The target is a diguanylate cyclase domain-containing protein from Vibrio.

Target sequence: TTDSCASICYIQIEDIKSYLNQYGSELVDGLVEKLLQTLSHLPSPNSSVYRVHDDDFAILIHDECSVETLQSYAESLKETYHEAVIEEGQYLGSNISIGLYPCIDPSHSAEEILRKAAR

Starting binder sequence: SSRYERLEERYGPLPYLLLIALVGFRHPGIQIYLRKLSDSELEITFTDPDGRTAVAVFDFDTEEMRASGDVDSPDLRAAIRDVEAFLRELAQ

All structures and binding effects here come from computational prediction rather than measurement.

Q: Binder F25, in helix 2, rests against target C5, A6 and P106. What does F25→R do?

A: It is predicted to strengthen binding, and the variant becomes the parent. R25 keeps the P106 contact and hydrogen-bonds to the backbone of target S4, while binder L22 now also reaches P106. These target loops may suit a flexible side chain better than a rigid ring.

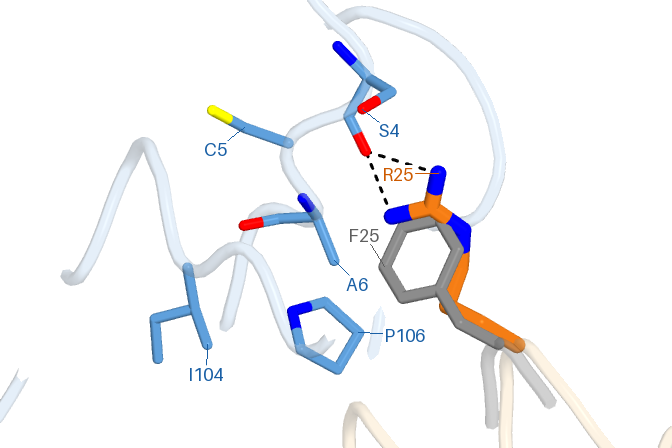
F25→R beside target S4, C5, A6 and P106, with the old side chain gray, the new one orange and target residues blue. These views use one predicted model apiece and draw its polar contacts as dashes; the text goes by what most predictions agree on, which may be fewer bonds.

Q: Binder R26 hydrogen-bonds to the backbone of target P106, and I32, in strand 1, touches target Y50. How does R26→Y + I32→V fare?

A: Predicted affinity is lower, so the parent stays. Y26 lies against P106 without the hydrogen bond, and V32 still meets Y50. Binder R25 gains a salt bridge to target D105, but Q31 loses its bond to target V49. Either edit could be responsible.

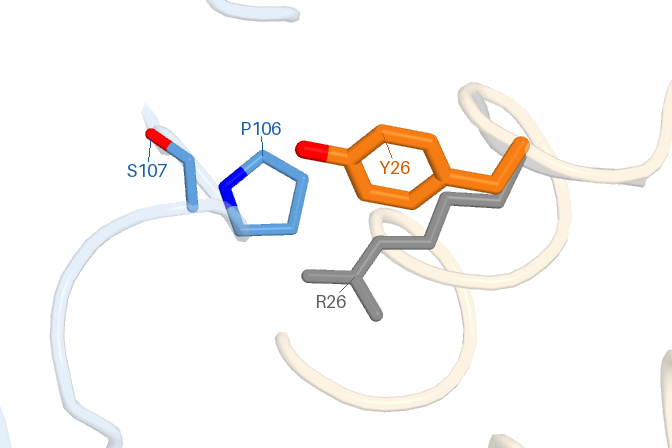
R26→Y near target P106 and S107.

Q: Binder L22 touches target P106, and G24 grazes target Y50, L60 and H62. What follows from L22→D + G24→L?

A: The pair is predicted to weaken binding severely and is dropped. No reliable binding arrangement emerges, so the cause is uncertain: leucine may not fit in glycine's space, or aspartate may replace useful nonpolar surface.

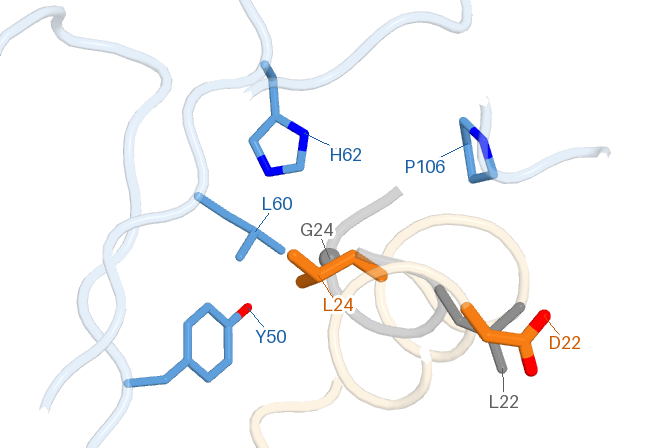
L22→D + G24→L with target Y50, L60, H62 and P106.

Q: Binder L17 sits against target I8, Y10 and Y101, while K36 brushes target H53. What about L17→F + K36→R?

A: Predicted affinity is much lower, and neither edit is kept. Both new residues have the same partners as before, but binder L14 loses target Y101, and L22 and R26 lose target P106. The larger ring may displace helix 2, though this pair cannot establish that.

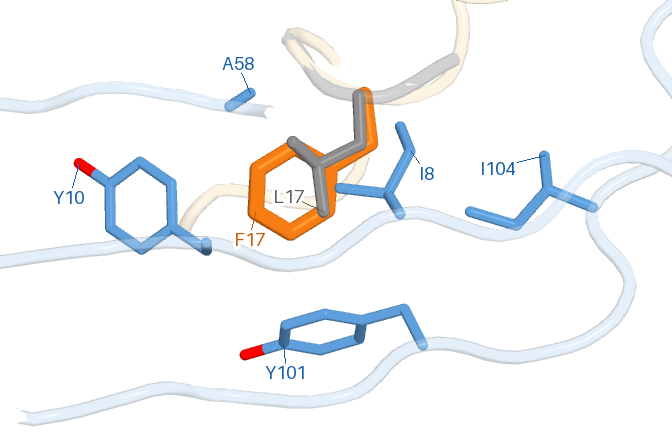
L17→F among target I8, Y10, A58, Y101 and I104.

Q: Binder A21 contacts target P106. What is the effect of A21→E?

A: It is predicted to impair binding and is discarded. E21 reaches target L60, while binder R25 and R26 lose their hydrogen bonds to the target backbone. A longer, charged side chain probably fits poorly in this nonpolar spot.

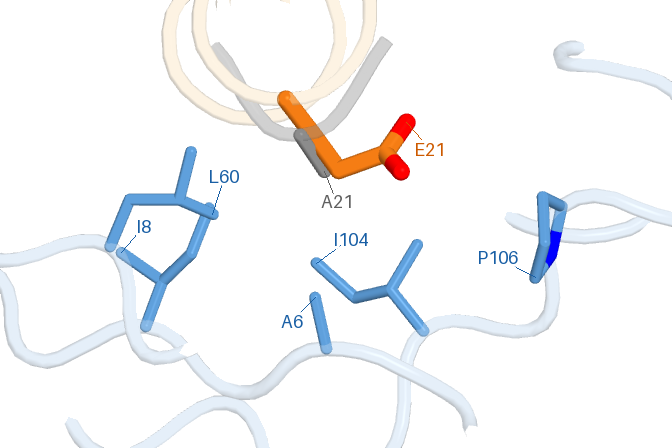
A21→E among target A6, I8, L60, I104 and P106.

Q: Binder L18 lies against target I113 and L114, while Q31 touches target Y50 and hydrogen-bonds to the V49 backbone. How does L18→A + Q31→R compare?

A: Predicted affinity is higher, and both edits enter the parent. A18 only skims target I104 and I113, R31 keeps glutamine's contacts, and binder F86 now meets I113. The smaller residue may let helix 3 settle closer, but the two edits' contributions cannot be separated.

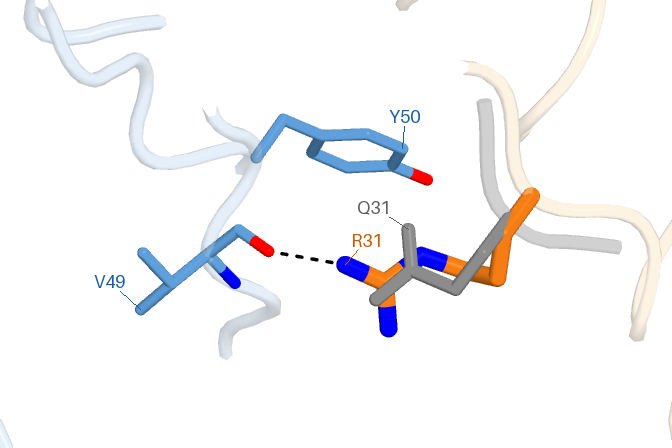
Q31→R beside target V49 and Y50.

Q: Binder L34, in strand 1, forms a backbone-to-backbone hydrogen bond with target H53. What does L34→M do?

A: Predicted binding is about the same, so leucine stays. M34 makes only glancing contact with target R51 and H53, and the bond is absent. Methionine seems an adequate nonpolar substitute.

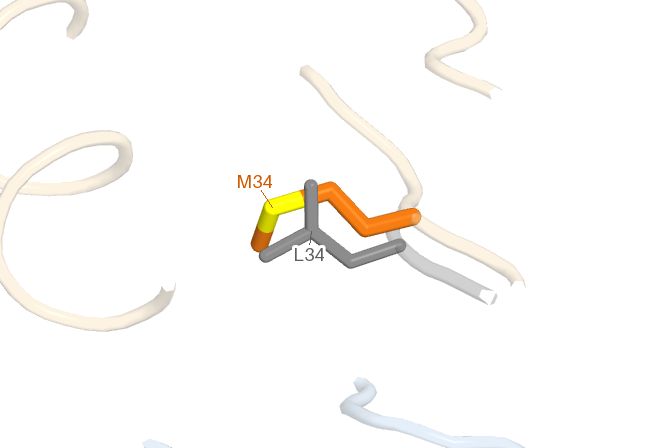
L34→M, with no target residue near enough to draw.

Q: Binder R25 now touches target A6 and P106 and hydrogen-bonds to the C5 backbone. What happens with R25→L?

A: Predicted affinity hardly moves, and the parent is retained. L25 nestles against target C5, A6, H62 and P106. Nonpolar contact may compensate for the hydrogen bond, suggesting that arginine's charge is dispensable.

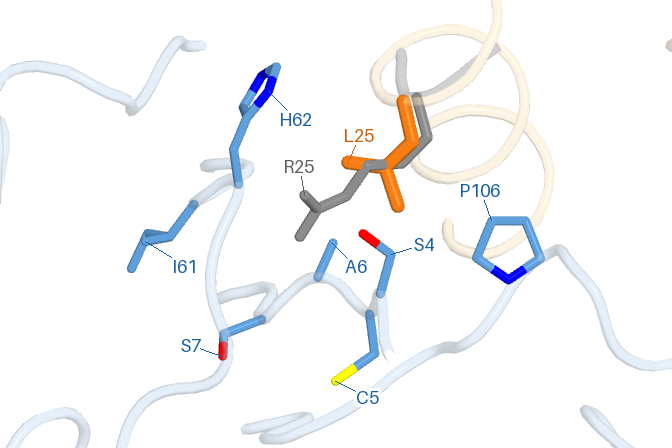
R25→L near target S4, C5, A6, H62 and P106.

Q: Binder L34 bonds to the backbone of target H53, which K36 only brushes. What comes of L34→F + K36→D?

A: The pair leaves predicted binding essentially unchanged and is not adopted. F34 leans on target V52 and makes its backbone bond there instead, while D36 has no lasting target contact. This strand apparently has some freedom in how it pairs.

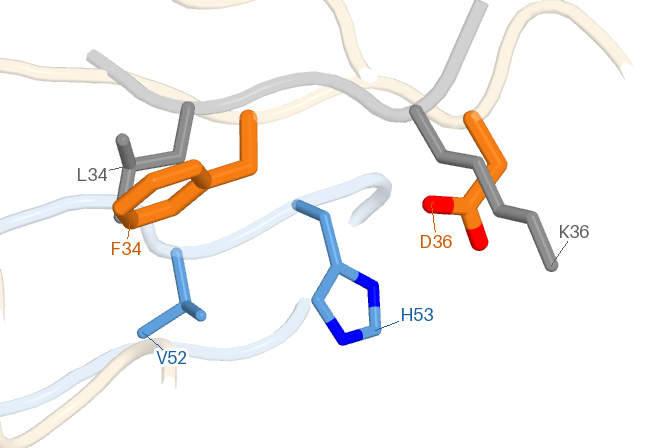
L34→F + K36→D near target V52 and H53.

Q: Binder E8 has no consistent target contact, while E89, in helix 3, touches target S109 and A110 and hydrogen-bonds to the A110 backbone. How does E8→Q + E89→R fare?

A: It is predicted to weaken binding and is set aside. Q8 still has no stable partner, and R89 merely grazes target A110 and E111. Glutamate can accept a hydrogen bond at the start of this target helix, whereas arginine's side chain cannot, which makes position 89 the likelier cause.

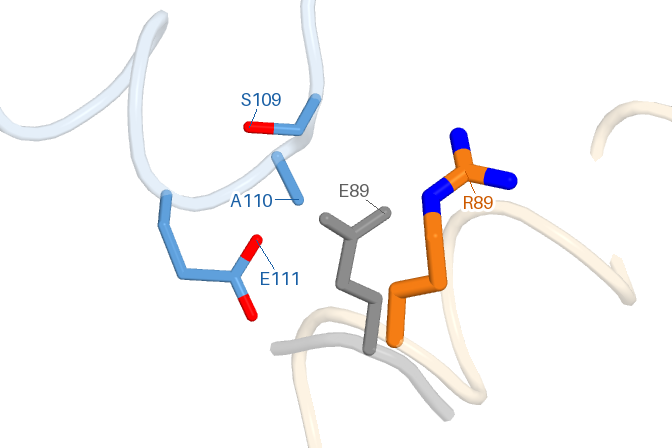
E89→R beside target S109, A110 and E111.

Q: Binder L17 contacts target I8, Y10 and Y101. What does L17→F do alone?

A: Predicted affinity falls sharply, and leucine remains. F17 adds target A58 to its partners, but binder L14 loses target L114 and F86 loses target I113. The ring probably props the binder away from the target helix, and it could account for the earlier result with K36→R.

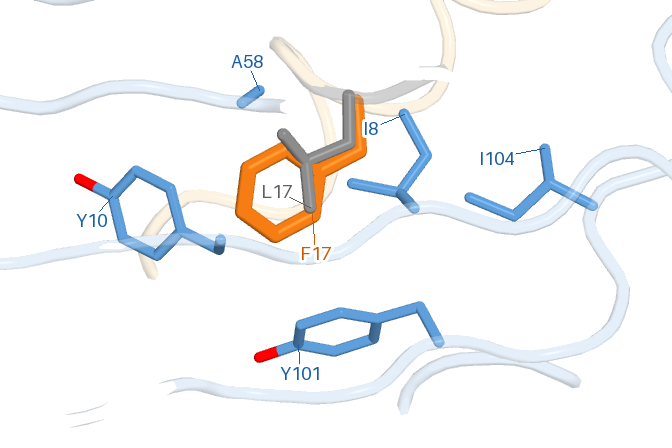
L17→F surrounded by target I8, Y10, A58, Y101 and I104.

Q: Binder R25 meets target C5, A6 and P106. What if its charge is reversed with R25→D?

A: There is little predicted difference, so arginine is kept. D25 retains only the P106 contact. Since arginine, leucine and aspartate perform similarly, the original gain may have come from removing phenylalanine.

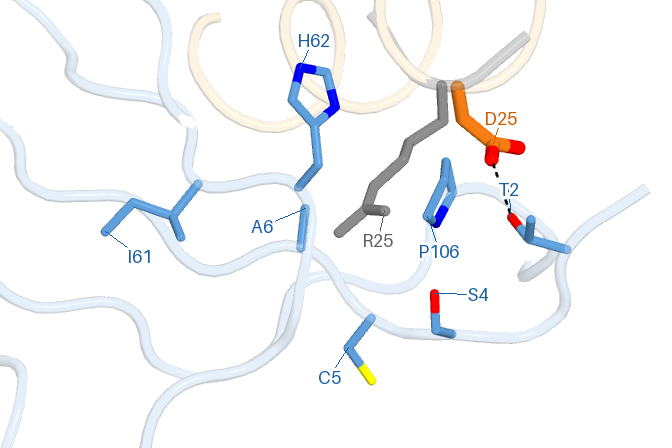
R25→D near target S4, C5, A6 and P106.

Q: Binder I32 now only skims target Y50, and L34 bonds to the target H53 backbone. What follows from I32→T + L34→W?

A: The variant is predicted to impair binding greatly and is dropped. T32 still skims Y50, while W34 loses the bond and scarcely reaches target V52 and H53. Methionine also lost that bond without a predicted penalty, so tryptophan's bulk or threonine's polarity may instead be disturbing the strand.

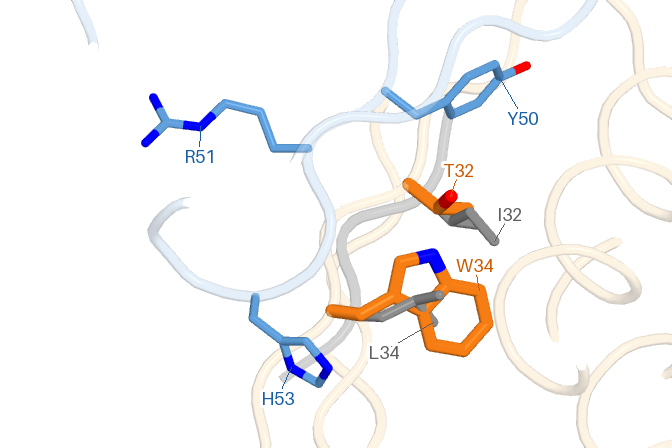
I32→T + L34→W near target Y50, R51 and H53.

Q: Binder P15 rests on target L114, and L34 pairs with the target H53 backbone. How does P15→A + L34→G compare?

A: Predicted affinity is far lower, and the parent stands. The complex cannot be modelled reliably, leaving no contacts to explain the result. Both edits remove nonpolar surface and add backbone flexibility, so either might loosen the binder.

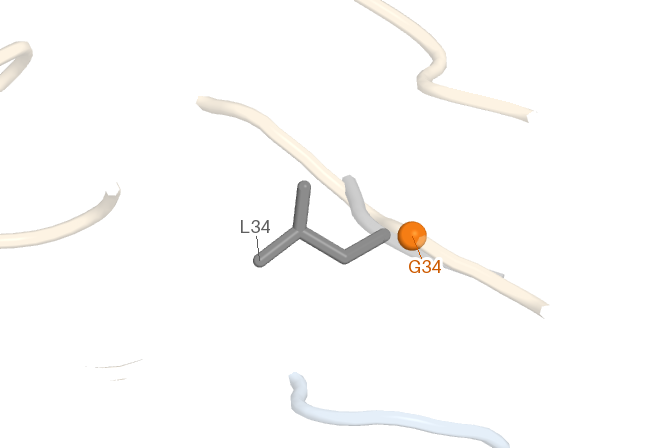
L34→G, with no target residue close enough to show.

Q: In the current parent, binder A21 touches target I104. What does A21→M do?

A: It is predicted to weaken binding substantially, so alanine stays. M21 reaches target A6, I8, L60, I104 and P106, yet binder L14 and F86 lose contacts with the target helix. Charged and nonpolar replacements both lower predicted affinity, which suggests that size is the limit here.

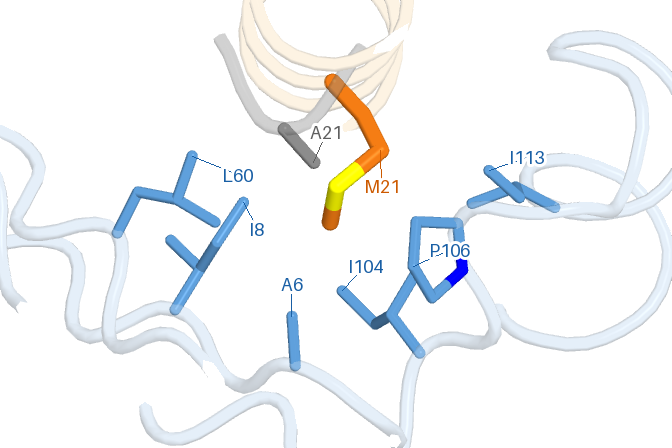
A21→M among target A6, I8, L60, I104, P106 and I113.

Q: Binder L7, in helix 1, grazes target L114, while E89 touches target S109 and bonds to the A110 backbone. What about L7→F + E89→T?

A: Predicted affinity is lower, and the pair is left behind. F7 settles against L114, while T89 touches A110 without the hydrogen bond. That loss recalls E89→R, although neither edit at position 89 is tested alone.

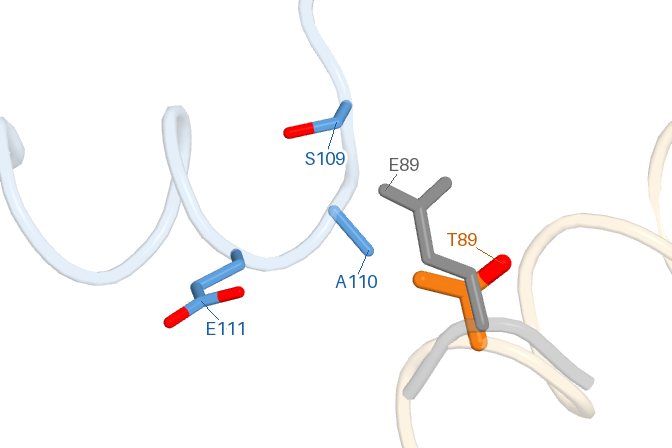
E89→T beside target S109, A110 and E111.

Q: Binder Y16 lies against target V52 and H53, and R26 bonds to the target P106 backbone. What is the effect of Y16→D + R26→Y?

A: The pair is predicted to improve binding and becomes the parent. D16 hydrogen-bonds to H53, a suitable partner for a carboxylate, and Y26 rests on P106. R26→Y also appeared in a variant with lower predicted affinity, so D16 is the more plausible source of the gain, though it is never isolated.

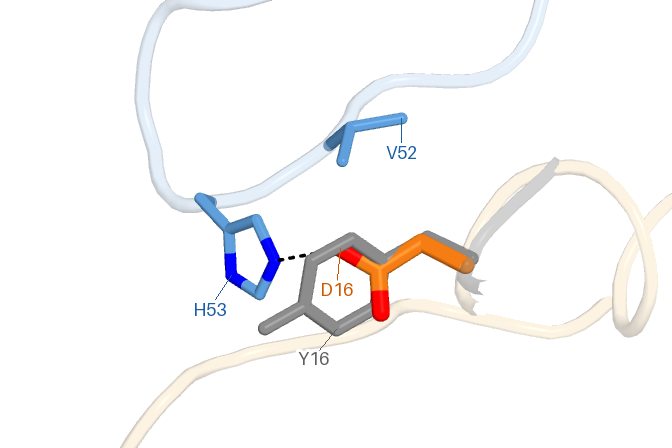
Y16→D beside target V52 and H53.

Q: Binder V71, in a loop, makes no lasting target contact. What does V71→T do?

A: Predicted binding is about level, and valine is retained. T71 likewise has no regular target partner, so this similarly sized replacement probably leaves the interface alone.

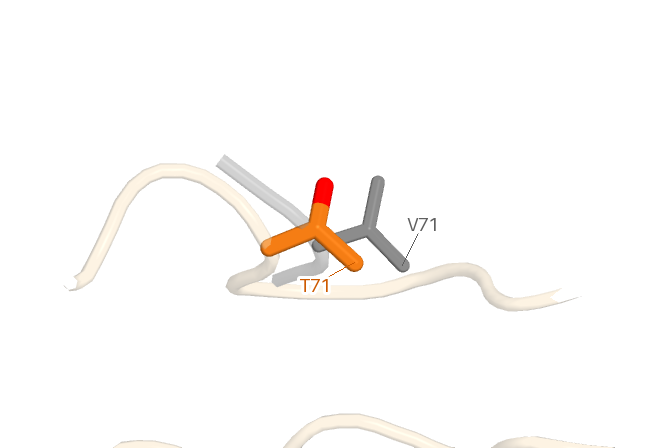
V71→T, with no target residue within drawing range.

The best design carries Y16→D + L18→A + F25→R + R26→Y + Q31→R. Its interface is modelled with confidence, and its predicted affinity is much higher than that of the starting binder.

Final sequence: SSRYERLEERYGPLPDLALIALVGRYHPGIRIYLRKLSDSELEITFTDPDGRTAVAVFDFDTEEMRASGDVDSPDLRAAIRDVEAFLRELAQ

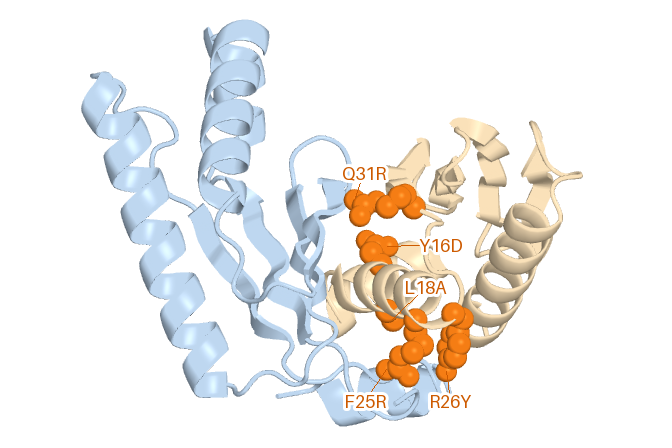
The final complex, with the target pale blue, the binder pale orange and side chains that differ from the start as orange spheres.

For this target, the predictions favor a closely seated binder helix 2 with modestly sized nonpolar side chains: L14 against target Y101, I104, L114 and A117; L17 against I8, Y10 and Y101; I20 against Y50 and L60; and a small A21 against I104. Binder Y11, P15, F86 and L90 add nonpolar cover over the target helix from A110 to L114.

Around this core, the favored design places hydrogen-bonding groups: binder D16 at target H53, R31 at the V49 backbone, Y33 at D54 and E89 at the A110 backbone. Binder position 25 accepts arginine, leucine or aspartate, and position 34 tolerates leucine, methionine or, alongside K36→D, phenylalanine.

The predictions argue most clearly against phenylalanine at binder position 17 and larger residues at 21. Paired edits also suggest caution about changing 22 and 24, replacing E89, or putting glycine or tryptophan at 34. A side chain that touches more of the target can still lower predicted affinity when its neighbors lose their hold.